# Tuning an antibody interface against a MerR family regulator

A largely helical surface that mixes hydrophobic side chains with charged ones poses a chemical problem: a binder has to cover the nonpolar parts without leaving nearby polar groups stranded. The surface here belongs to a MerR family transcriptional regulator from Calditrichota, possibly just one domain of it, and the binder is an antibody Fv.

Target: MKGQFFMDEIVRVTMNIDQAELLKVREVCELLSISPHTLRYWEKEFEGYLNPYRSKGGHRLYDDHNIRKLLEIRFLLKEELYSINGAKNRLNISARNR

Starting design: VH: QVQLQESGPGLVKPSETLSLTCTVSGGSIKFSLYLWGWIRQPPGKGLEWIGSIHYTGTTFYNPSLKSRVTISVDTSKNQFSLKMNSMTAADTAVYYCARALAYPDPRNPNSVLYYFDYWGQGTLVTVSS VL: QSALTQPPSVSGAPGQRVAISCTGSSADIGRGNNVHWYQQLPRTAPKLLIYGSSSRASGVPDRFSGSQSGTSASLVITGLQPEDEADYFCQSIDYSAEALVFGTGTKVTVL

Co-folded model of the target and the binder:
């Protein structure tokens, strides 16, 4: 299909690259349009699914894999109106290619 | 807080090259999910996407403009730039730089989201003899 | 010419509902591609309003809503306020043209 290359190239360049910088909490909150309190709440509720890095000073840092998971969580909670438990179930089911 | 600011000349003679730079502050240009775009708007008219660049240097151009457009990035200065050759009166417009967020659609893996969440103020470029 | 089609203008009294259509083709909206919406107040840059067809950007009131069906998308403003007077642009991807495309723009007038 014409345009498959265009979409594939967008996806390819937006994948994690070795020299990409990590986002800080403020940058993540701006990108997701959520509060730091909400971000911290989601990290607690989705512990094990979200795995942010820690700097030497203890600050949370986010790579593109964690951001994609956060975008997915936001979609389920804010747009599809899942409960926290509903979203956890959906994320586990989605990994089974259903 | 991330901010984008366009800089460059506001007046360009016909047939000459437009050169604009966008300076990004309050955040790094080097994140894999960002694309950095140029969009223009002729006075009183709609928006036209010119092209976008990833911090790695990969570019996406509007095919209608591709033959005369070059977008580049300088990650050490946290900047990206637009050059547009062979300017005419029809190219008179406000030129915006903007940050895009691009990622696969969680509902539909055969689709992507690609939208501009931060815009510069814009700079008017007039092409006049 | 590869623009998404919007009505040039719509109007309503304060408190009323207005709807703005964004009509594309099978190469863009008709493929289920997401539609995004931007508000442009006079003499300012566009501002993201709706992304992913129906999700509101930060700080956008819930009187703004978006939807998509077939080859069209719609932005609805309920409870119209004087500050909603602006130009509104939709945007999607045209995979056939391999380009991002904006709508032709709609001026909303509050009477």

All structures and outcomes here are computational predictions about the interface, not measurements. Numbering runs sequentially along each chain, rather than by an antibody convention. Antibody residues are marked heavy or light, and unmarked residues are the target's. Each trial is compared with the working design, the best so far.

## Trial 1: heavy F60->P / light S54->T

Heavy F60->P / light S54->T is predicted to diminish binding. Heavy F60, in CDR-H2, lies against helical residues F6, E9, I10 and V13, while light S54 has no stable partner. The mutant cannot be placed reliably, so its contacts are unknown. Losing the aromatic ring is a plausible cause, though the mutations are not separated.

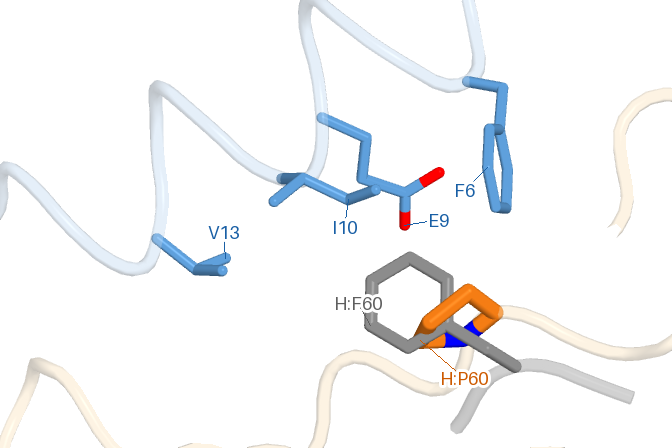
Heavy F60->P beside F6, E9, I10 and V13, with the old side chain gray, the new one orange and target residues blue. Dashes in these pictures mark polar contacts in a single prediction; a bond that most other predictions lack is treated as absent in the text.

## Trial 2: heavy F31->N / heavy Y34->R

With heavy F31->N / heavy Y34->R, both in CDR-H1, predicted affinity decreases. The phenylalanine spans L23, D63, D64 and I67, whereas asparagine only grazes L23. Arginine keeps the tyrosine's contact with L31 but brings charge to a leucine. Either change could make the loop a poorer nonpolar partner.

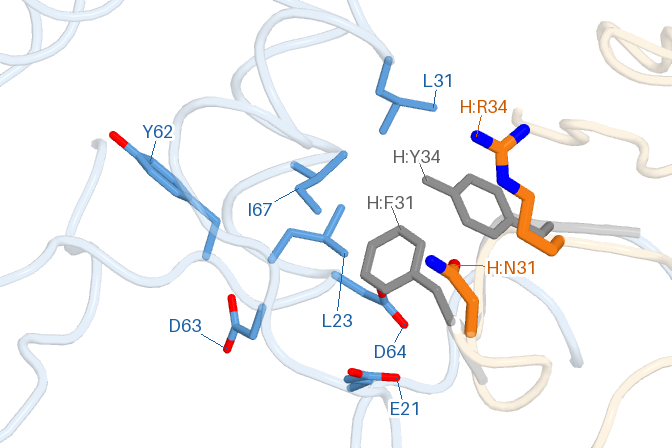
Heavy F31->N / heavy Y34->R with L23, L31, D63, D64 and I67.

## Trial 3: heavy P109->G / light Y95->E

The design carrying heavy P109->G / light Y95->E is predicted to bind more tightly, and becomes the working design. In CDR-L3, glutamate retains the tyrosine's contact with M7 and also reaches G3. Heavy 109 has no persistent contact either way, although glycine could relax CDR-H3. Elsewhere, heavy K30 gains a hydrogen bond to the Q19 backbone. Neither mutation can be credited alone.

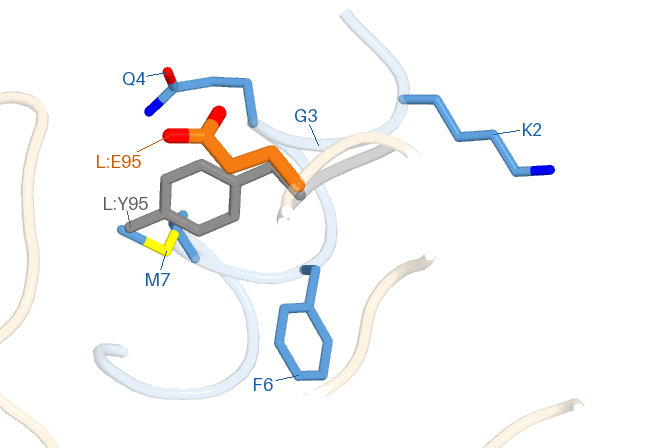
Light Y95->E near G3, Q4, F6 and M7.

## Trial 4: light N33->G

Light N33->G is expected to reduce affinity. This CDR-L1 asparagine only brushes M7, and glycine loses even that. So small a contact hardly explains the result; extra loop flexibility may contribute, and heavy K30 also loses its bond to Q19.

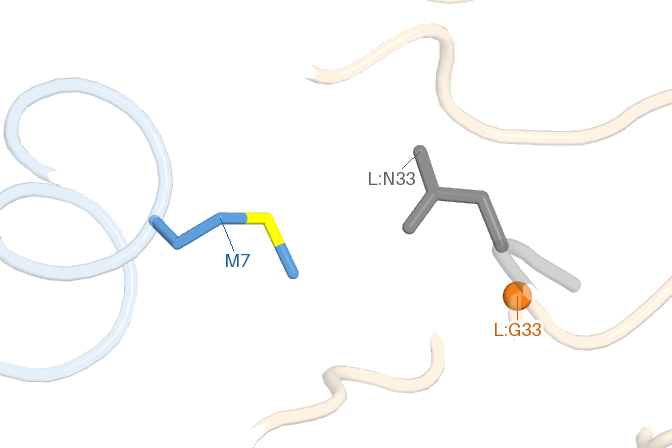
Light N33->G next to M7.

## Trial 5: light S55->K

Light S55->K is predicted to be severely damaging. The CDR-L2 serine hydrogen-bonds to E79. Lysine might seem a natural partner for that acid, but it merely rests against it and bonds to the K78 backbone, forming no salt bridge. The spot seems to suit a short donor better than a long cation, perhaps because R74 and K78 are close.

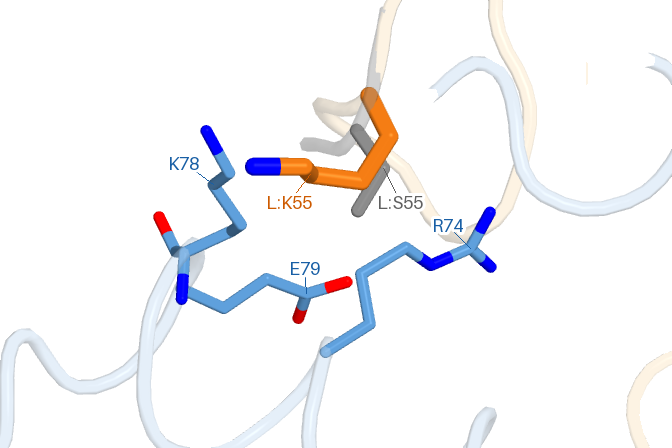
Light S55->K among R74, K78 and E79.

## Trial 6: heavy Y103->F

After heavy Y103->F, the antibody is predicted to bind more weakly. The CDR-H3 ring still meets L71 and now touches F75 too, so the local contacts do not explain the loss. The hydroxyl may help position the loop; farther away, the bond from heavy K30 to Q19 disappears.

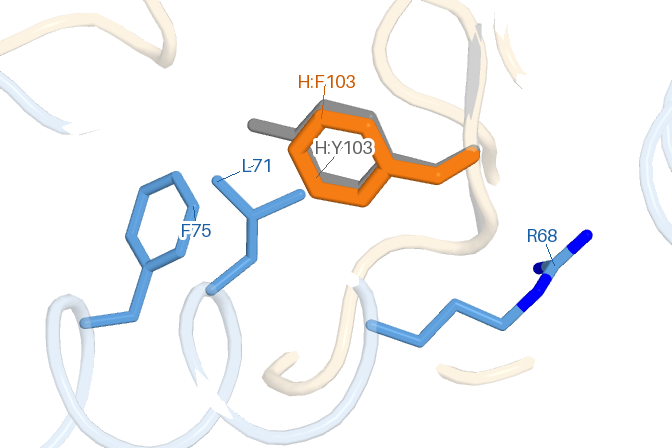
Heavy Y103->F with R68, L71 and F75.

## Trial 7: heavy L33->I

Predicted affinity decreases with heavy L33->I. Leucine sits against D64, I67 and R68, but isoleucine leaves that helix for M15, and heavy K30 loses its hold on Q19 and E21. Branching closer to the backbone probably reseats CDR-H1, even though size and hydrophobicity hardly change.

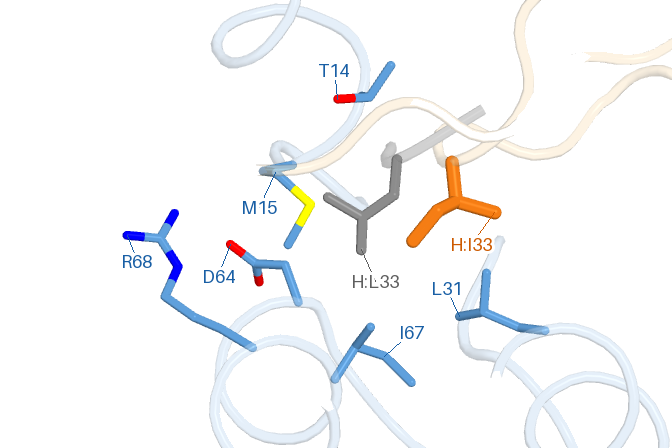
Heavy L33->I with M15, D64, I67 and R68.

## Trial 8: heavy L35->F

Heavy L35->F is predicted to boost binding and joins the working design. At the end of CDR-H1, leucine scarcely reaches I10, whereas phenylalanine covers I10, V13 and T14, which share a helical face. The larger ring appears to fill unused space, outweighing a lost hydrogen bond from heavy H54 to the V13 backbone. New backbone bonds to E27 and E30 may also help.

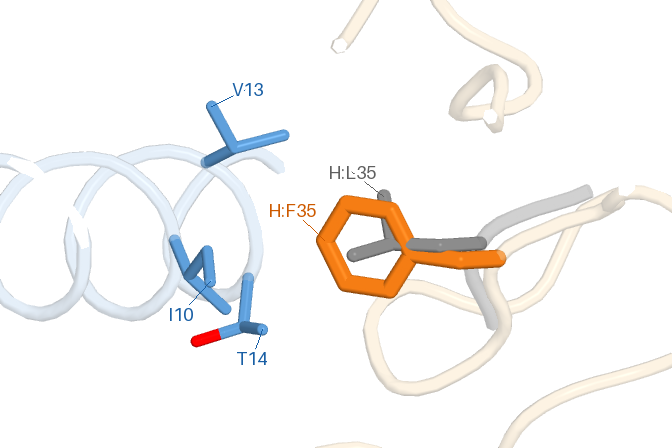
Heavy L35->F against I10, V13 and T14.

## Trial 9: heavy Y114->F / light E98->S

Heavy Y114->F / light E98->S is expected to enhance affinity, and both mutations are carried forward. The CDR-H3 ring stays on I10 without its hydroxyl, while the CDR-L3 serine keeps F6 and gives up K2. Each removes polarity beside a hydrophobic residue, which may make burial cheaper, though their shares are unknown. Heavy S32 also exchanges its bond to the T14 backbone for one to D64, and heavy R107 gains a salt bridge to E80.

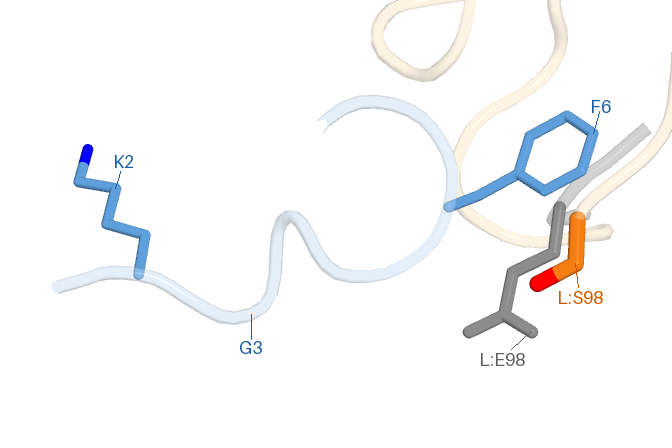
Light E98->S beside K2, G3 and F6.

## Trial 10: heavy S32->N / heavy R107->K

Combining heavy S32->N / heavy R107->K is predicted to diminish binding sharply. In CDR-H1, asparagine forfeits the serine's hydrogen bond to D64, instead touching T14 and D64 and bonding to the N16 backbone. In CDR-H3, lysine stays against F75 but lacks the arginine's salt bridges to E79 and E80. This trial alone cannot say which loss matters.

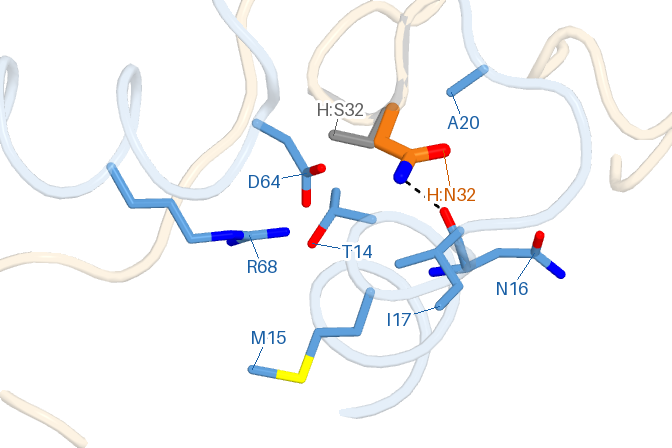
Heavy S32->N with T14, N16 and D64.

## Trial 11: light I93->L

Light I93->L is predicted to be tolerated, without a gain, so isoleucine stays. Both isomers contact F6 and M7, suggesting that this CDR-L3 position is fairly indifferent to where its side chain branches.

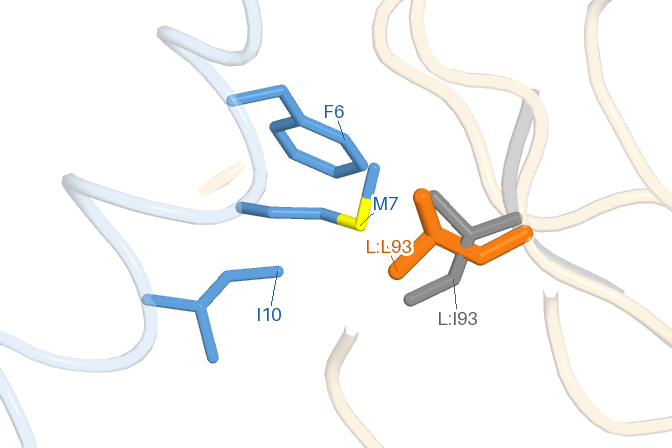
Light I93->L near F6, M7 and I10.

## Trial 12: heavy S111->D / light S58->A

Predicted affinity is essentially unchanged by heavy S111->D / light S58->A, and neither is kept. Heavy 111 remains at the fringe of M7. In CDR-L2, alanine still touches S33, though the backbone hydrogen bond to it is lost. Both positions look peripheral.

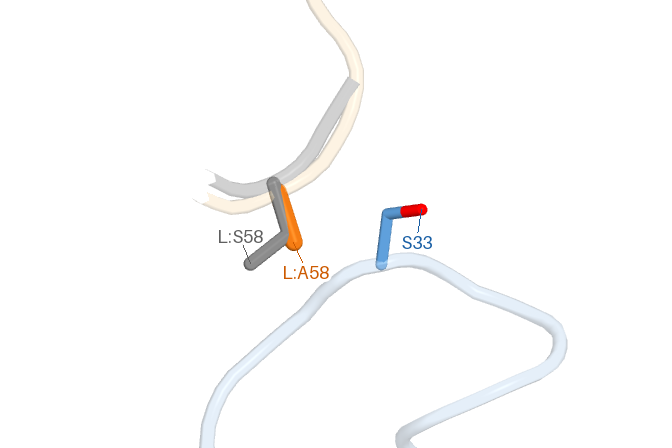
Light S58->A next to S33.

## Trial 13: heavy R107->K

Alone, heavy R107->K is predicted to bind about as tightly as the working design, which keeps arginine. Lysine again holds F75 and loses the salt bridges to E79 and E80, so those bridges appear dispensable while the charge stays positive. This points to heavy S32->N as the main problem in trial 10, alone or in combination with the lysine.

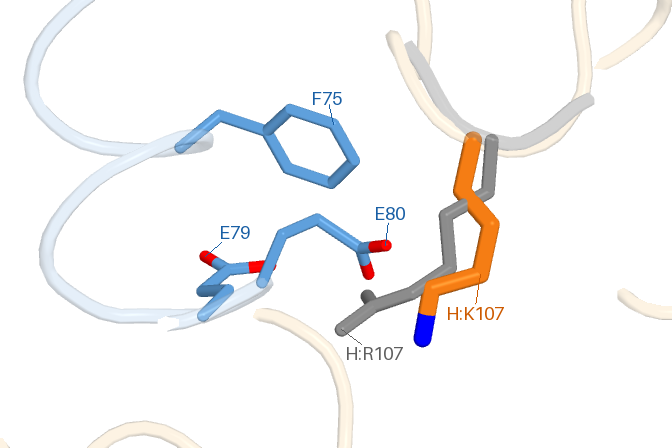
Heavy R107->K with F75, E79 and E80.

## Trial 14: light E95->V / light A99->R

Light E95->V / light A99->R is expected to leave affinity much as it is, and is not adopted. In the working design, the glutamate now hydrogen-bonds to the backbone of F5, F6 and M7, as an acid can at a helix's start. Valine drops those bonds and touches G3 and M7, while light 99 stays marginal to F6. New contacts from heavy V112 to I10 and V11 may compensate.

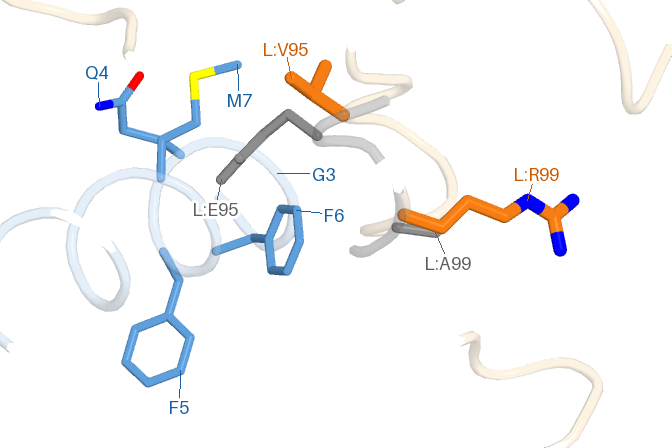
Light E95->V / light A99->R beside G3, Q4, F5, F6 and M7.

## Trial 15: heavy F31->R

Heavy F31->R is predicted to be damaging. Arginine keeps L23, forms a salt bridge with D64 and bonds to the E21 backbone, but abandons L31, D63 and I67. The pose shifts, and heavy S28 loses E21. Together with trial 2, this suggests that the pocket favors nonpolar bulk despite its acidic rim.

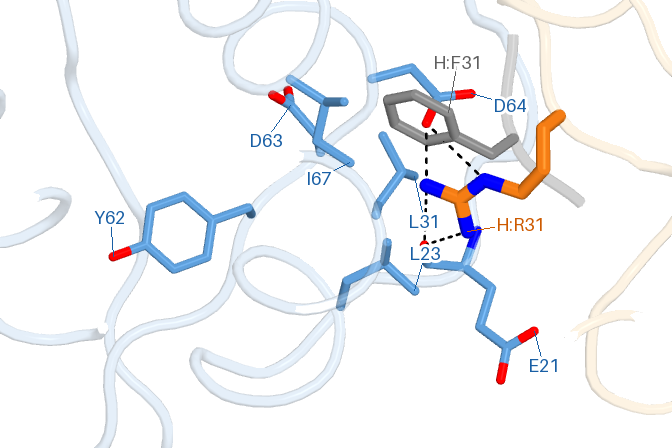
Heavy F31->R with E21, L23, L31, D63, D64 and I67.

## Trial 16: heavy R107->D / light E95->V

With heavy R107->D / light E95->V, the antibody is predicted to bind much more weakly. Aspartate still touches F75, but replaces the salt bridges with a negative charge close to E80. Valine again loses the backbone bonds to F5, F6 and M7. Since that was tolerated in trial 14, albeit with another partner mutation, charge repulsion is the likelier cause.

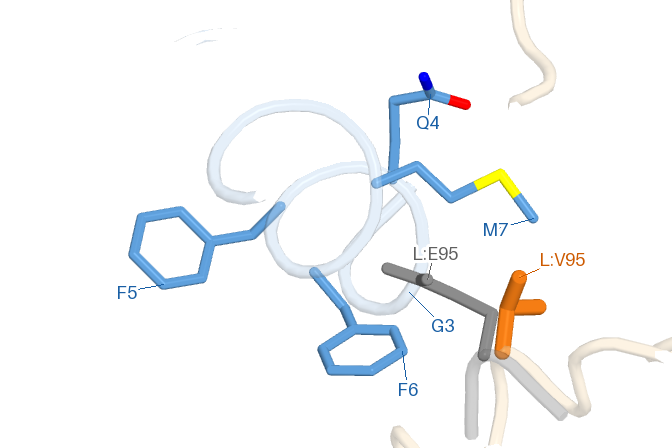
Light E95->V near G3, Q4, F5, F6 and M7.

## Trial 17: heavy K30->R / heavy L33->Q

Heavy K30->R / heavy L33->Q is expected to reduce affinity. Lysine lies along Q19 and E21, with hydrogen bonds to the backbone of each, while arginine hardly engages them. Glutamine preserves the leucine's current contacts with T14 and R68, adding L71 and a bond to the T14 backbone. The lost grip on the target loop may outweigh these gains, or burying an amide may itself be costly.

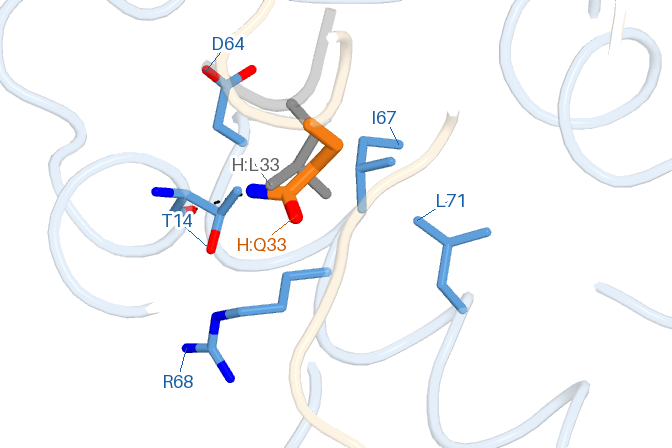
Heavy L33->Q with T14, D64, I67, R68 and L71.

## The final design

The best design is the one from trial 9, carrying heavy L35->F / heavy P109->G / heavy Y114->F / light Y95->E / light E98->S. It is predicted to bind far more tightly than the starting antibody, with a confidently modelled interface.

Final design: VH: QVQLQESGPGLVKPSETLSLTCTVSGGSIKFSLYFWGWIRQPPGKGLEWIGSIHYTGTTFYNPSLKSRVTISVDTSKNQFSLKMNSMTAADTAVYYCARALAYPDPRNGNSVLFYFDYWGQGTLVTVSS VL: QSALTQPPSVSGAPGQRVAISCTGSSADIGRGNNVHWYQQLPRTAPKLLIYGSSSRASGVPDRFSGSQSGTSASLVITGLQPEDEADYFCQSIDESASALVFGTGTKVTVL

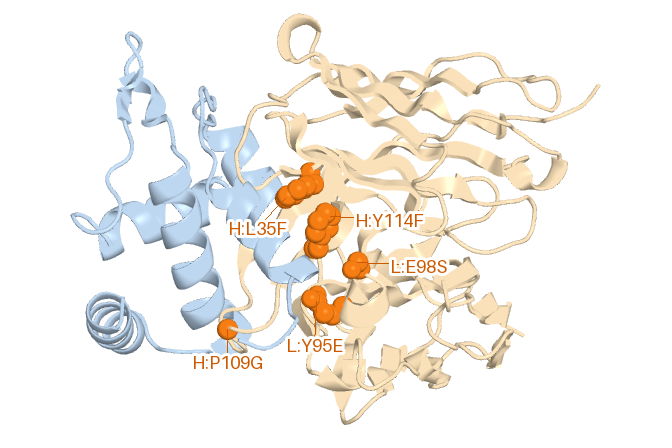
The whole final complex, with the target pale blue, the antibody pale orange and side chains that differ from the start as orange spheres.

## What the target wants

The predictions favor nonpolar cover along the helix from F6 to T14: aromatic rings at heavy 35, 60 and 114, and isoleucine or leucine at light 93. Phenylalanine at heavy 35 is the only gain traced to a single mutation. They also favor phenylalanine at heavy 31, against L23, L31 and I67, with leucine at heavy 33 and tyrosine at heavy 103.

Among polar residues, the models prefer serine at heavy 32 for D64 and at light 55 for E79, lysine at heavy 30 for Q19 and E21, and asparagine over glycine at light 33. Heavy 107 appears to need a positive charge more than specific salt bridges. Light 58, 95 and 99 and heavy 111 look more permissive.

The changes to avoid, by these predictions, are an acid facing E80, a longer side chain in place of either key serine, and polar replacements for the phenylalanines at the interface, as judged from heavy 31. An added hydrogen bond or salt bridge is no assurance of a predicted gain when it displaces a side chain that already fits.